# Substitutions in a minibinder against a DsbA family protein

Target, a DsbA family protein: MNDSSSARPAAVLDVWCELECADCRTALDDLRALRARYGDRLELRLRHFPLEKHKHAFAAAQAAEEAAEQGQAWPYIEAVLGRVEDLNRKGEPFLIEAARELGLDAEEFDTALIDGRHILIVDADQAEGKAIGVTGTPTYVIDGELLDGSKSQEGLRERIEEIADRLLAEQEA

Starting minibinder: QSAEREYLLEFHRAKRVELEEEIESLGEELERMEESGAPEEEYEEVKREYEVAKKRLVKQEVILAAVEAQ

Predicted complex (target, then binder):
Amino acid sequence: MNDSSSARPAAVLDVWCELECADCRTALDDLRALRARYGDRLELRLRHFPLEKHKHAFAAAQAAEEAAEQGQAWPYIEAVLGRVEDLNRKGEPFLIEAARELGLDAEEFDTALIDGRHILIVDADQAEGKAIGVTGTPTYVIDGELLDGSKSQEGLRERIEEIADRLLAEQEA
Amino acid sequence: QSAEREYLLEFHRAKRVELEEEIESLGEELERMEESGAPEEEYEEVKREYEVAKKRLVKQEVILAAVEAQ
Repeated sequence: MNDSSSARPAAVLDVWCELECADCRTALDDLRALRARYGDRLELRLRHFPLEKHKHAFAAAQAAEEAAEQGQAWPYIEAVLGRVEDLNRKGEPFLIEAARELGLDAEEFDTALIDGRHILIVDADQAEGKAIGVTGTPTYVIDGELLDGSKSQEGLRERIEEIADRLLAEQEA
Repeated sequence: QSAEREYLLEFHRAKRVELEEEIESLGEELERMEESGAPEEEYEEVKREYEVAKKRLVKQEVILAAVEAQ
């Protein structure tokens, strides 16, 4: 009953973020550390929360969805957040350029940013975030606990690890 | 369904305005660069952006017309 590798439990970490947010860029080190520590036992899910004050955040969320459809969600997220100043300055042309640099289908990206195929998904994420109390980015949710990193990220990775460790131990017990 | 169509229409109409404003801004920048004798490389880069924006507007108009005809 107890071979955890064949029924491997997954803890889920929702990361409410947007790609024009410098605080989300800062969070990348913690996310990489969490992925390194837990592997596929901790599922990291991007949840869209474009901040209205950031002119290109909504378009970048659509682009992240397109990257996910092309199988490269997290590499794209990391590439854009690593160059948040370029997104701020250039807007959608930068989003398309970043896709091309990763070998993604840049023509399809251009189309996706114009034809609205992802706007309902982004809007639904934002509405859900507001409903559960997300007010800034990044905000983490794990096991129903909301951890607001928009003002300070100090100690949050450690808290996430405490919760993840408990969940994984409970599922294997 | 009707609420989703209205949201798509709102999105496409707003995108059209955004592209129209971008094209106007880039056109004005091209005029300033011509008057100032800007380096050829810089002028051609802005001109490429201008032409891309125009092509995107044409695509947007086709999409919007299709949604409005539904």

All structures and binding effects described here are computed, not measured.

1. The first mutant changes binder Leu8 to Asn, in the first helix, where the leucine rests against target Ile119. The modelled interaction gets weaker, and the starting design stays. The mutant cannot be placed reliably on the target, so its contacts are unknown. A small polar amide is probably a poor partner for isoleucine's hydrocarbon side chain.

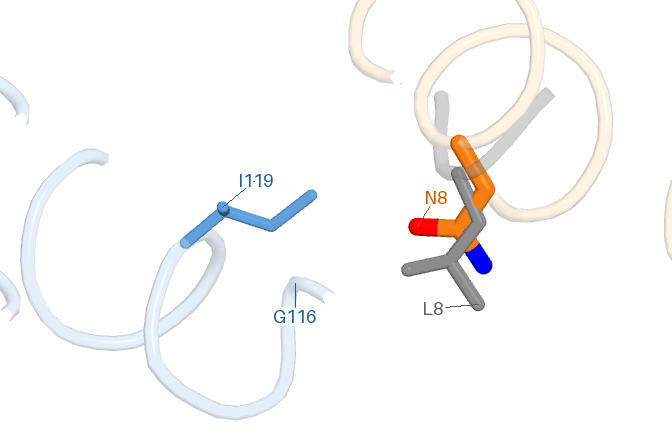
Leu8 to Asn near target Gly116 and Ile119, with the old side chain in gray, the new one in orange and target residues in blue. Only one of the repeated predictions is pictured each time, with dashes for its possible hydrogen bonds; the text counts only contacts that most of the models share.

2. Three binder substitutions come together: Glu4 to Leu, Phe11 to Ile and Arg56 to Lys. Glu4 touches target Leu120, and Phe11 lies against Gly116 and Ile119. Arg56, in the second helix, forms salt bridges with target Glu92 and Asp110 and leans on Ile114. This mutant underperforms badly in silico and has no dependable bound structure. Lysine may bridge two carboxylates less readily than arginine's broad guanidinium group, but any of the substitutions could be responsible.

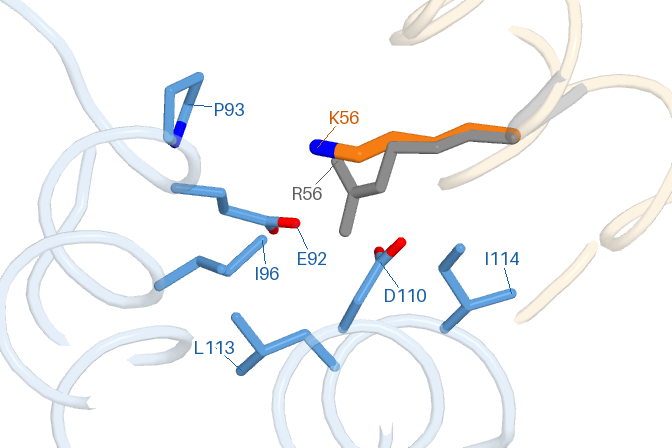
Arg56 to Lys, overlaid on the earlier design's pose, with target residues including Glu92, Asp110 and Ile114.

3. Binder Lys15 to Leu replaces a first-helix residue that forms a salt bridge with target Glu92. The substitution is expected to reduce affinity and is dropped. Its binding arrangement is uncertain, but leucine cannot pair with a carboxylate, so the lost charge is a likely cause.

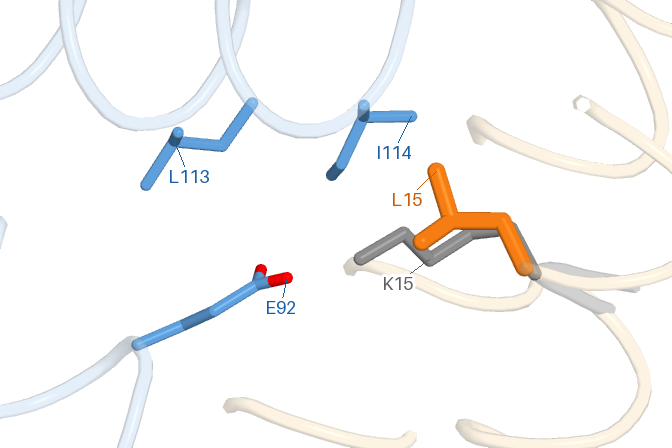
Lys15 to Leu, overlaid on the earlier design's pose, near target Glu92, Leu113 and Ile114.

4. This mutant combines Phe11 to Glu, Lys15 to Ile and Glu18 to Gln in the binder's first helix. Phe11 covers target Gly116 and Ile119, Lys15 pairs with Glu92, and Glu18 sits near that same negative charge. The modelled interaction gets much weaker, and no trustworthy placement emerges. Losing the lysine while putting an acid against a nonpolar surface could explain this, though the individual effects cannot be separated.

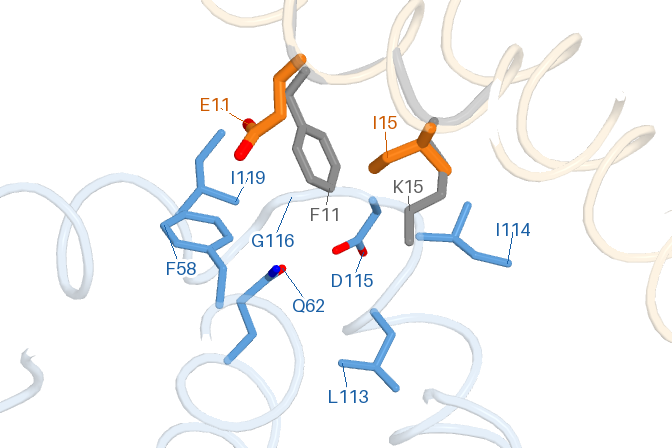
Phe11 to Glu and Lys15 to Ile, overlaid on the earlier design's pose, with target residues including Phe58, Ile114, Gly116 and Ile119.

5. Binder Gln60, which touches target Ile114 from the second helix, changes to Asp. Predicted affinity is about the same, and the starting design is retained. Asp60 still reaches Ile114, while binder Leu8 loses contact with target Ile119. Position 60 apparently does not depend on glutamine's length or amide group.

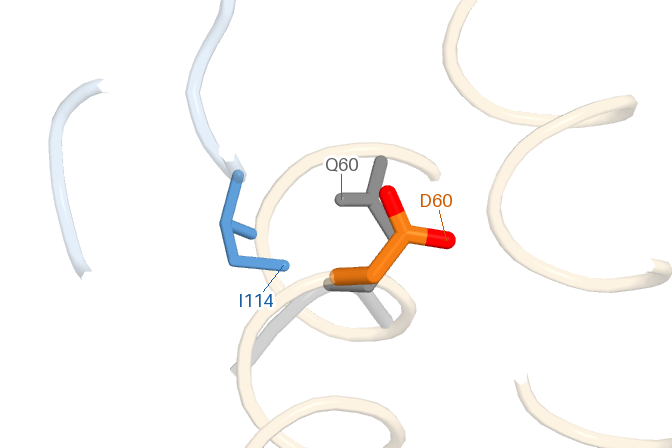
Gln60 to Asp beside target Ile114.

6. Binder Arg56 to His alters only the residue that links target Glu92 and Asp110 while lying against Ile114. A large drop in affinity is predicted. The models give no firm picture of the complex. Histidine is shorter than arginine and mostly uncharged at neutral pH, so it probably cannot sustain the salt bridges.

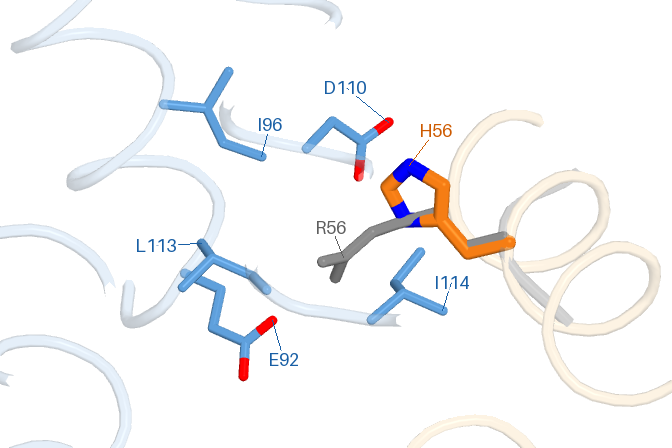
Arg56 to His, overlaid on the earlier design's pose, with target residues including Glu92, Asp110 and Ile114.

7. The binder's second helix receives Gln60 to Arg, Glu61 to Lys and Ile63 to Leu. Gln60 touches target Ile114, Ile63 touches Ile114 and Asp115, and Glu61 has no lasting partner on the target. In silico, the mutant underperforms the starting design. With its placement unresolved, contacts offer no explanation. Still, adding positive charge near this acidic surface evidently does not guarantee a predicted gain.

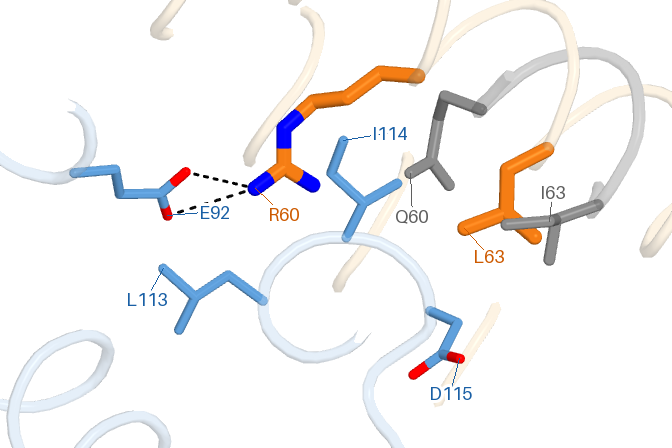
Ile63 to Leu and Gln60 to Arg, with target Glu92, Leu113, Ile114 and Asp115.

8. Binder Phe11 to Asp replaces the ring that lies over target Gly116 and Ile119. The modelled interaction becomes far weaker, and the bound structure is unreliable. A short carboxylate here would probably shed water without gaining a partner, and nearby target Asp115 may repel it. The same reasoning could apply to Glu11 in mutant 4.

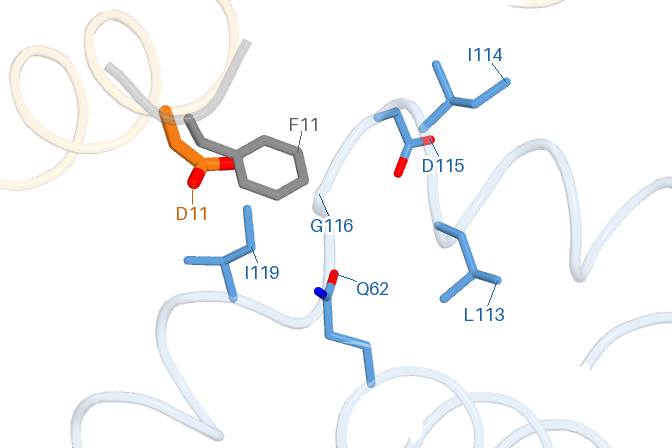
Phe11 to Asp, with target residues including Ile114, Asp115, Gly116 and Ile119.

9. Binder Lys59 to Thr changes a second-helix residue that forms a salt bridge with target Asp110 and runs alongside Ile114. This is expected to reduce affinity, so the lysine stays. No clear binding arrangement is found. Threonine lacks both the charge and the long hydrocarbon stem that appear to suit these neighbours.

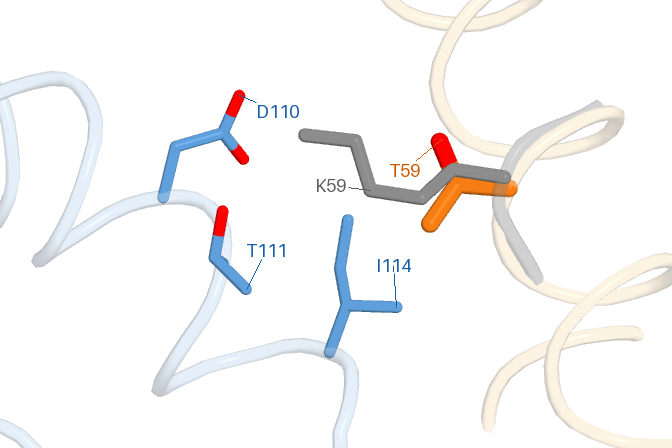
Lys59 to Thr, overlaid on the earlier design's pose, near target Asp110, Thr111 and Ile114.

10. Binder Lys59 to Asn tests the same contacts with target Asp110 and Ile114. The mutant underperforms the starting design by a wide margin in silico, and its position on the target is again in doubt. Both neutral replacements point to a need for lysine's charge or reach, although the contacts do not explain the size of this loss.

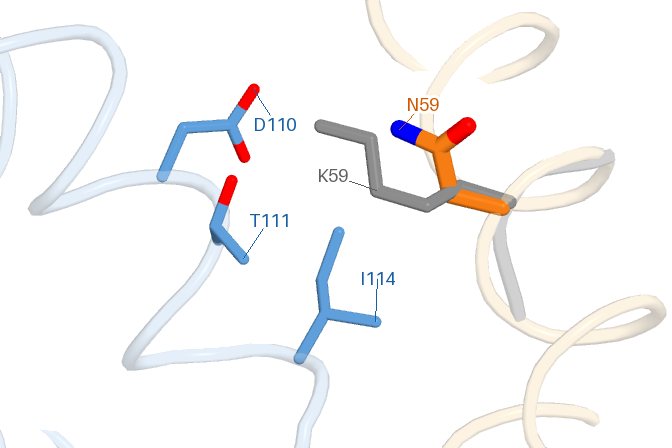
Lys59 to Asn, overlaid on the earlier design's pose, near target Asp110, Thr111 and Ile114.

11. The binder now takes Phe11 to Met, Lys15 to Arg and Glu18 to Ile. The original residues respectively cover target Gly116 and Ile119, pair with Glu92, and sit near Glu92's like charge. The modelled interaction is essentially unchanged, and the set is not kept. Met11 meets target Phe58 and Ile119, Arg15 keeps the salt bridge and hydrogen bonds to the Leu113 backbone, and Ile18 touches target Lys55. Elsewhere, gains include a salt bridge from binder Glu21 to Lys55, while binder His12 loses its hydrogen bond to the target Ile114 backbone. Preserving a nonpolar residue at 11 and a positive one at 15 may explain the tolerance.

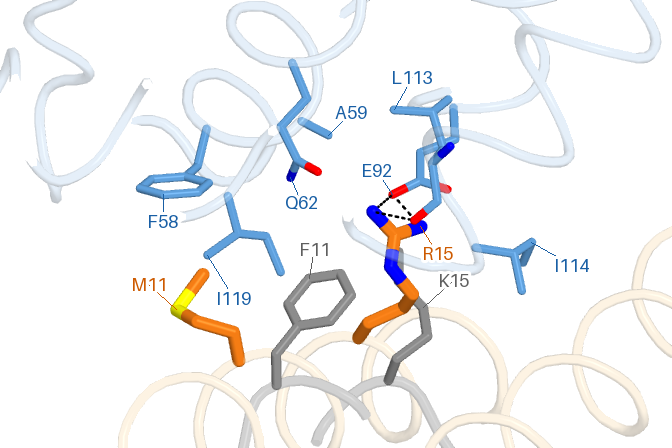
Phe11 to Met and Lys15 to Arg, with target residues including Phe58, Glu92, Leu113 and Ile119.

12. Binder Phe11 to Gln again replaces the ring against target Gly116 and Ile119. The modelled interaction gets stronger, making this the best design so far. Gln11 still touches Ile119. Binder Leu8 now reaches target Leu120 and Lys15 hydrogen bonds to the Leu113 backbone, while Glu4 loses Leu120 and His12 loses its backbone hydrogen bond. Being uncharged, glutamine may avoid aspartate's penalty while letting the helix settle differently, but these exchanges do not clearly explain the gain.

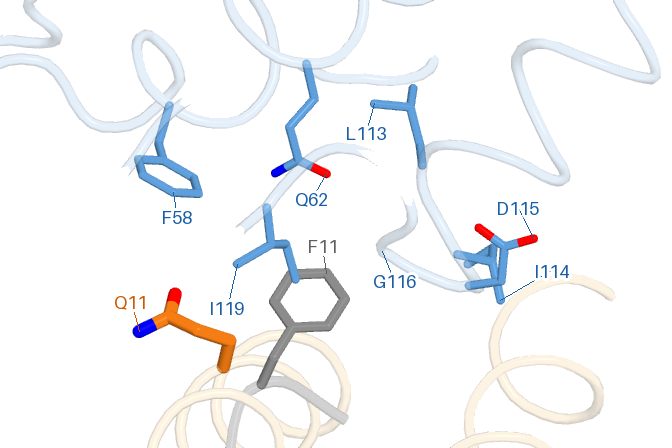
Phe11 to Gln, with target residues including Phe58, Gly116 and Ile119.

13. The Gln11 binder receives Gln11 to Phe, Glu18 to Gln and Ile63 to Phe. Beforehand, Gln11 touches target Ile119, Glu18 lies near Glu92, and Ile63 touches Asp115. The mutant outperforms the best design so far in silico, and all three substitutions carry forward. The restored Phe11 contacts target Phe58, Ile114, Gly116 and Ile119, Gln18 hydrogen bonds to Glu92, and Phe63 spreads over Thr111, Ile114 and Asp115. Binder Lys59 adds a hydrogen bond to target Thr111, while Leu8 leaves Ile119 and Leu120. Relieved repulsion and broader packing are plausible causes, but no substitution can be credited alone.

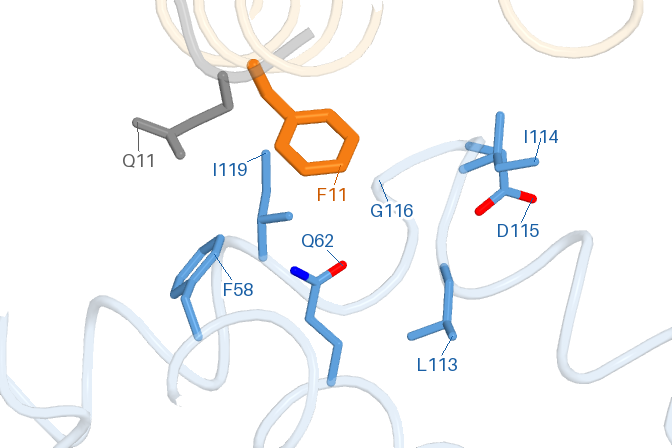
Gln11 to Phe, with target residues including Phe58, Ile114, Gly116 and Ile119.

14. Next come binder Tyr7 to Asn, Arg56 to Tyr and Phe63 to Tyr. Tyr7 lies against target Ile119, Leu120 and Asp123, Arg56 bridges Glu92 and Asp110 beside Ile114, and Phe63 covers Thr111, Ile114 and Asp115. Together they are expected to reduce affinity sharply and are discarded. The complex cannot be modelled with confidence. Mutant 6 makes the missing arginine a suspect, though the other substitutions may contribute.

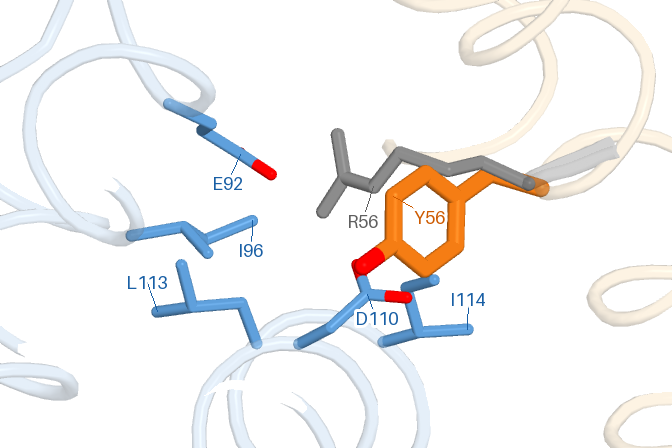
Arg56 to Tyr, overlaid on the earlier design's pose, with target residues including Glu92, Asp110 and Ile114.

15. Binder Arg56 to Asn is tried alone, at the residue that pairs with target Glu92 and Asp110 and rests on Ile114. The modelled interaction gets much weaker. Asn56 hydrogen bonds to Asp110 and still touches Ile114, but the salt bridges are gone. Binder Lys59 also loses its salt bridge to Asp110, and Gln60 loses Ile114. Arginine seems to support a network that a short neutral amide cannot maintain.

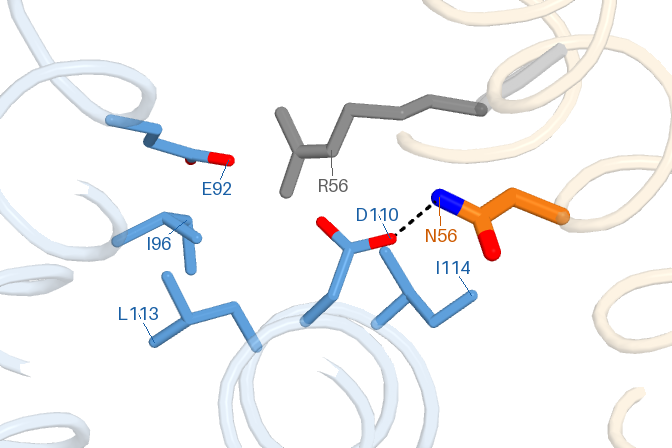
Arg56 to Asn, with target residues including Glu92, Asp110 and Ile114.

16. Binder Tyr7 to Arg changes the first-helix residue lying against target Ile119, Leu120 and Asp123. The substitution is expected to enhance affinity and joins the best design so far. Arg7 keeps the contacts with Ile119 and Leu120 and forms a salt bridge with Asp123. Its long stem probably takes over the ring's packing role, while its charged tip complements the acid.

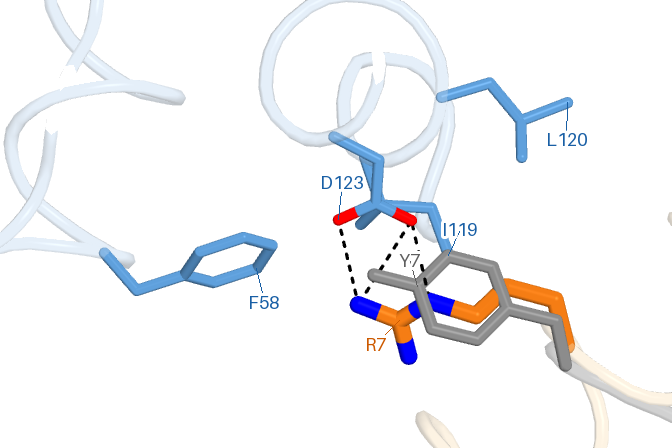
Tyr7 to Arg, with target Phe58, Ile119, Leu120 and Asp123.

17. This mutant carries Glu20 to Gln in the binder's first helix, with Glu42 to Asp and Leu64 to Gln in the second. None of the old residues contacts the target consistently. It outperforms the Arg7 design in silico, and all three substitutions are kept. The new residues make no persistent target contacts either, and binder Phe63 loses target Ile114, so contacts do not explain the gain. An effect on the binder's fold or overall charge is possible.

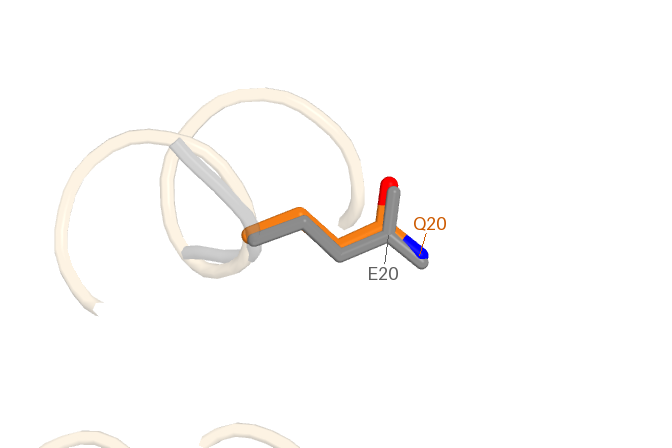
Glu20 to Gln, with no target residue close enough to be drawn.

18. Binder Glu22 to Asp, Lys59 to Glu and Phe63 to Leu are combined. Glu22 only grazes target Pro93, and Phe63 rests on Thr111 and Asp115. Lys59 pairs with target Asp110, hydrogen bonds to Thr111 and lies along Ile114. The modelled interaction weakens greatly, so the set is rejected. Asp22 gains a salt bridge with target Lys55 and Leu63 touches Ile114 and Asp115, but Glu59 puts a negative charge beside Asp110. Binder Gln18 also loses its hydrogen bond to Glu92. The charge reversal is a likely contributor, consistent with mutants 9 and 10, though it is not isolated.

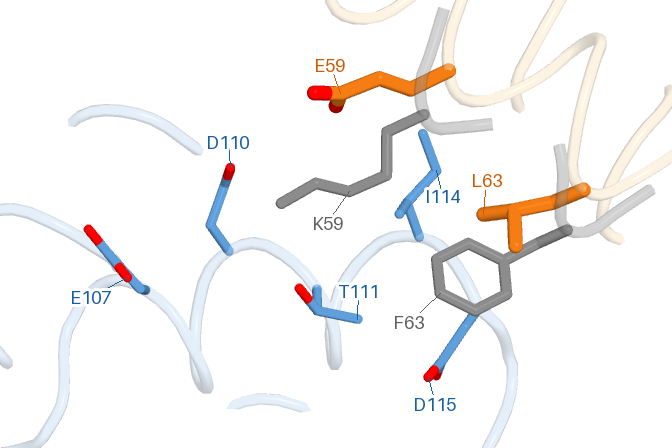
Lys59 to Glu and Phe63 to Leu, with target residues including Asp110, Thr111, Ile114 and Asp115.

The best design overall is mutant 17, which far outperforms the start in silico and has a confidently predicted interface. It carries Tyr7 to Arg, Glu18 to Gln, Glu20 to Gln, Glu42 to Asp, Ile63 to Phe and Leu64 to Gln, with the original Phe11 restored.

Final minibinder: QSAERERLLEFHRAKRVQLQEEIESLGEELERMEESGAPEEDYEEVKREYEVAKKRLVKQEVFQAAVEAQ

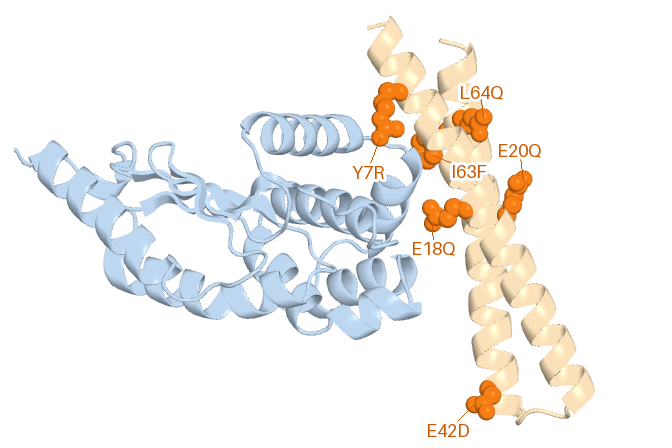
The final complex, with the target in pale blue, the binder in pale orange and side chains that differ from the start as orange spheres.

The predictions favor long, positive side chains that meet this target's acids while lying along its nonpolar residues. Binder Arg56 bridges target Glu92 and Asp110, and every mutant replacing it fares far worse. Binder Lys59 pairs with Asp110, Lys15 with Glu92, and Arg7 with Asp123. Arginine at 15 is tolerated in one combination.

Between these charges, the models favor close packing around target Ile114, Gly116, Ile119 and Leu120. Leucine is preferred to asparagine at binder position 8. Position 11 appears to need an uncharged side chain: glutamine improves the starting design, and phenylalanine serves in the final one. Binder Gln18 beside target Glu92 and Phe63 over Thr111 and Asp115 are supported only as part of a combination, while position 60 accepts glutamine or aspartate.

The predictions argue against an acid at binder position 11, a nonpolar residue at 15, and shortening, neutralizing or reversing the positive side chains at 56 and 59.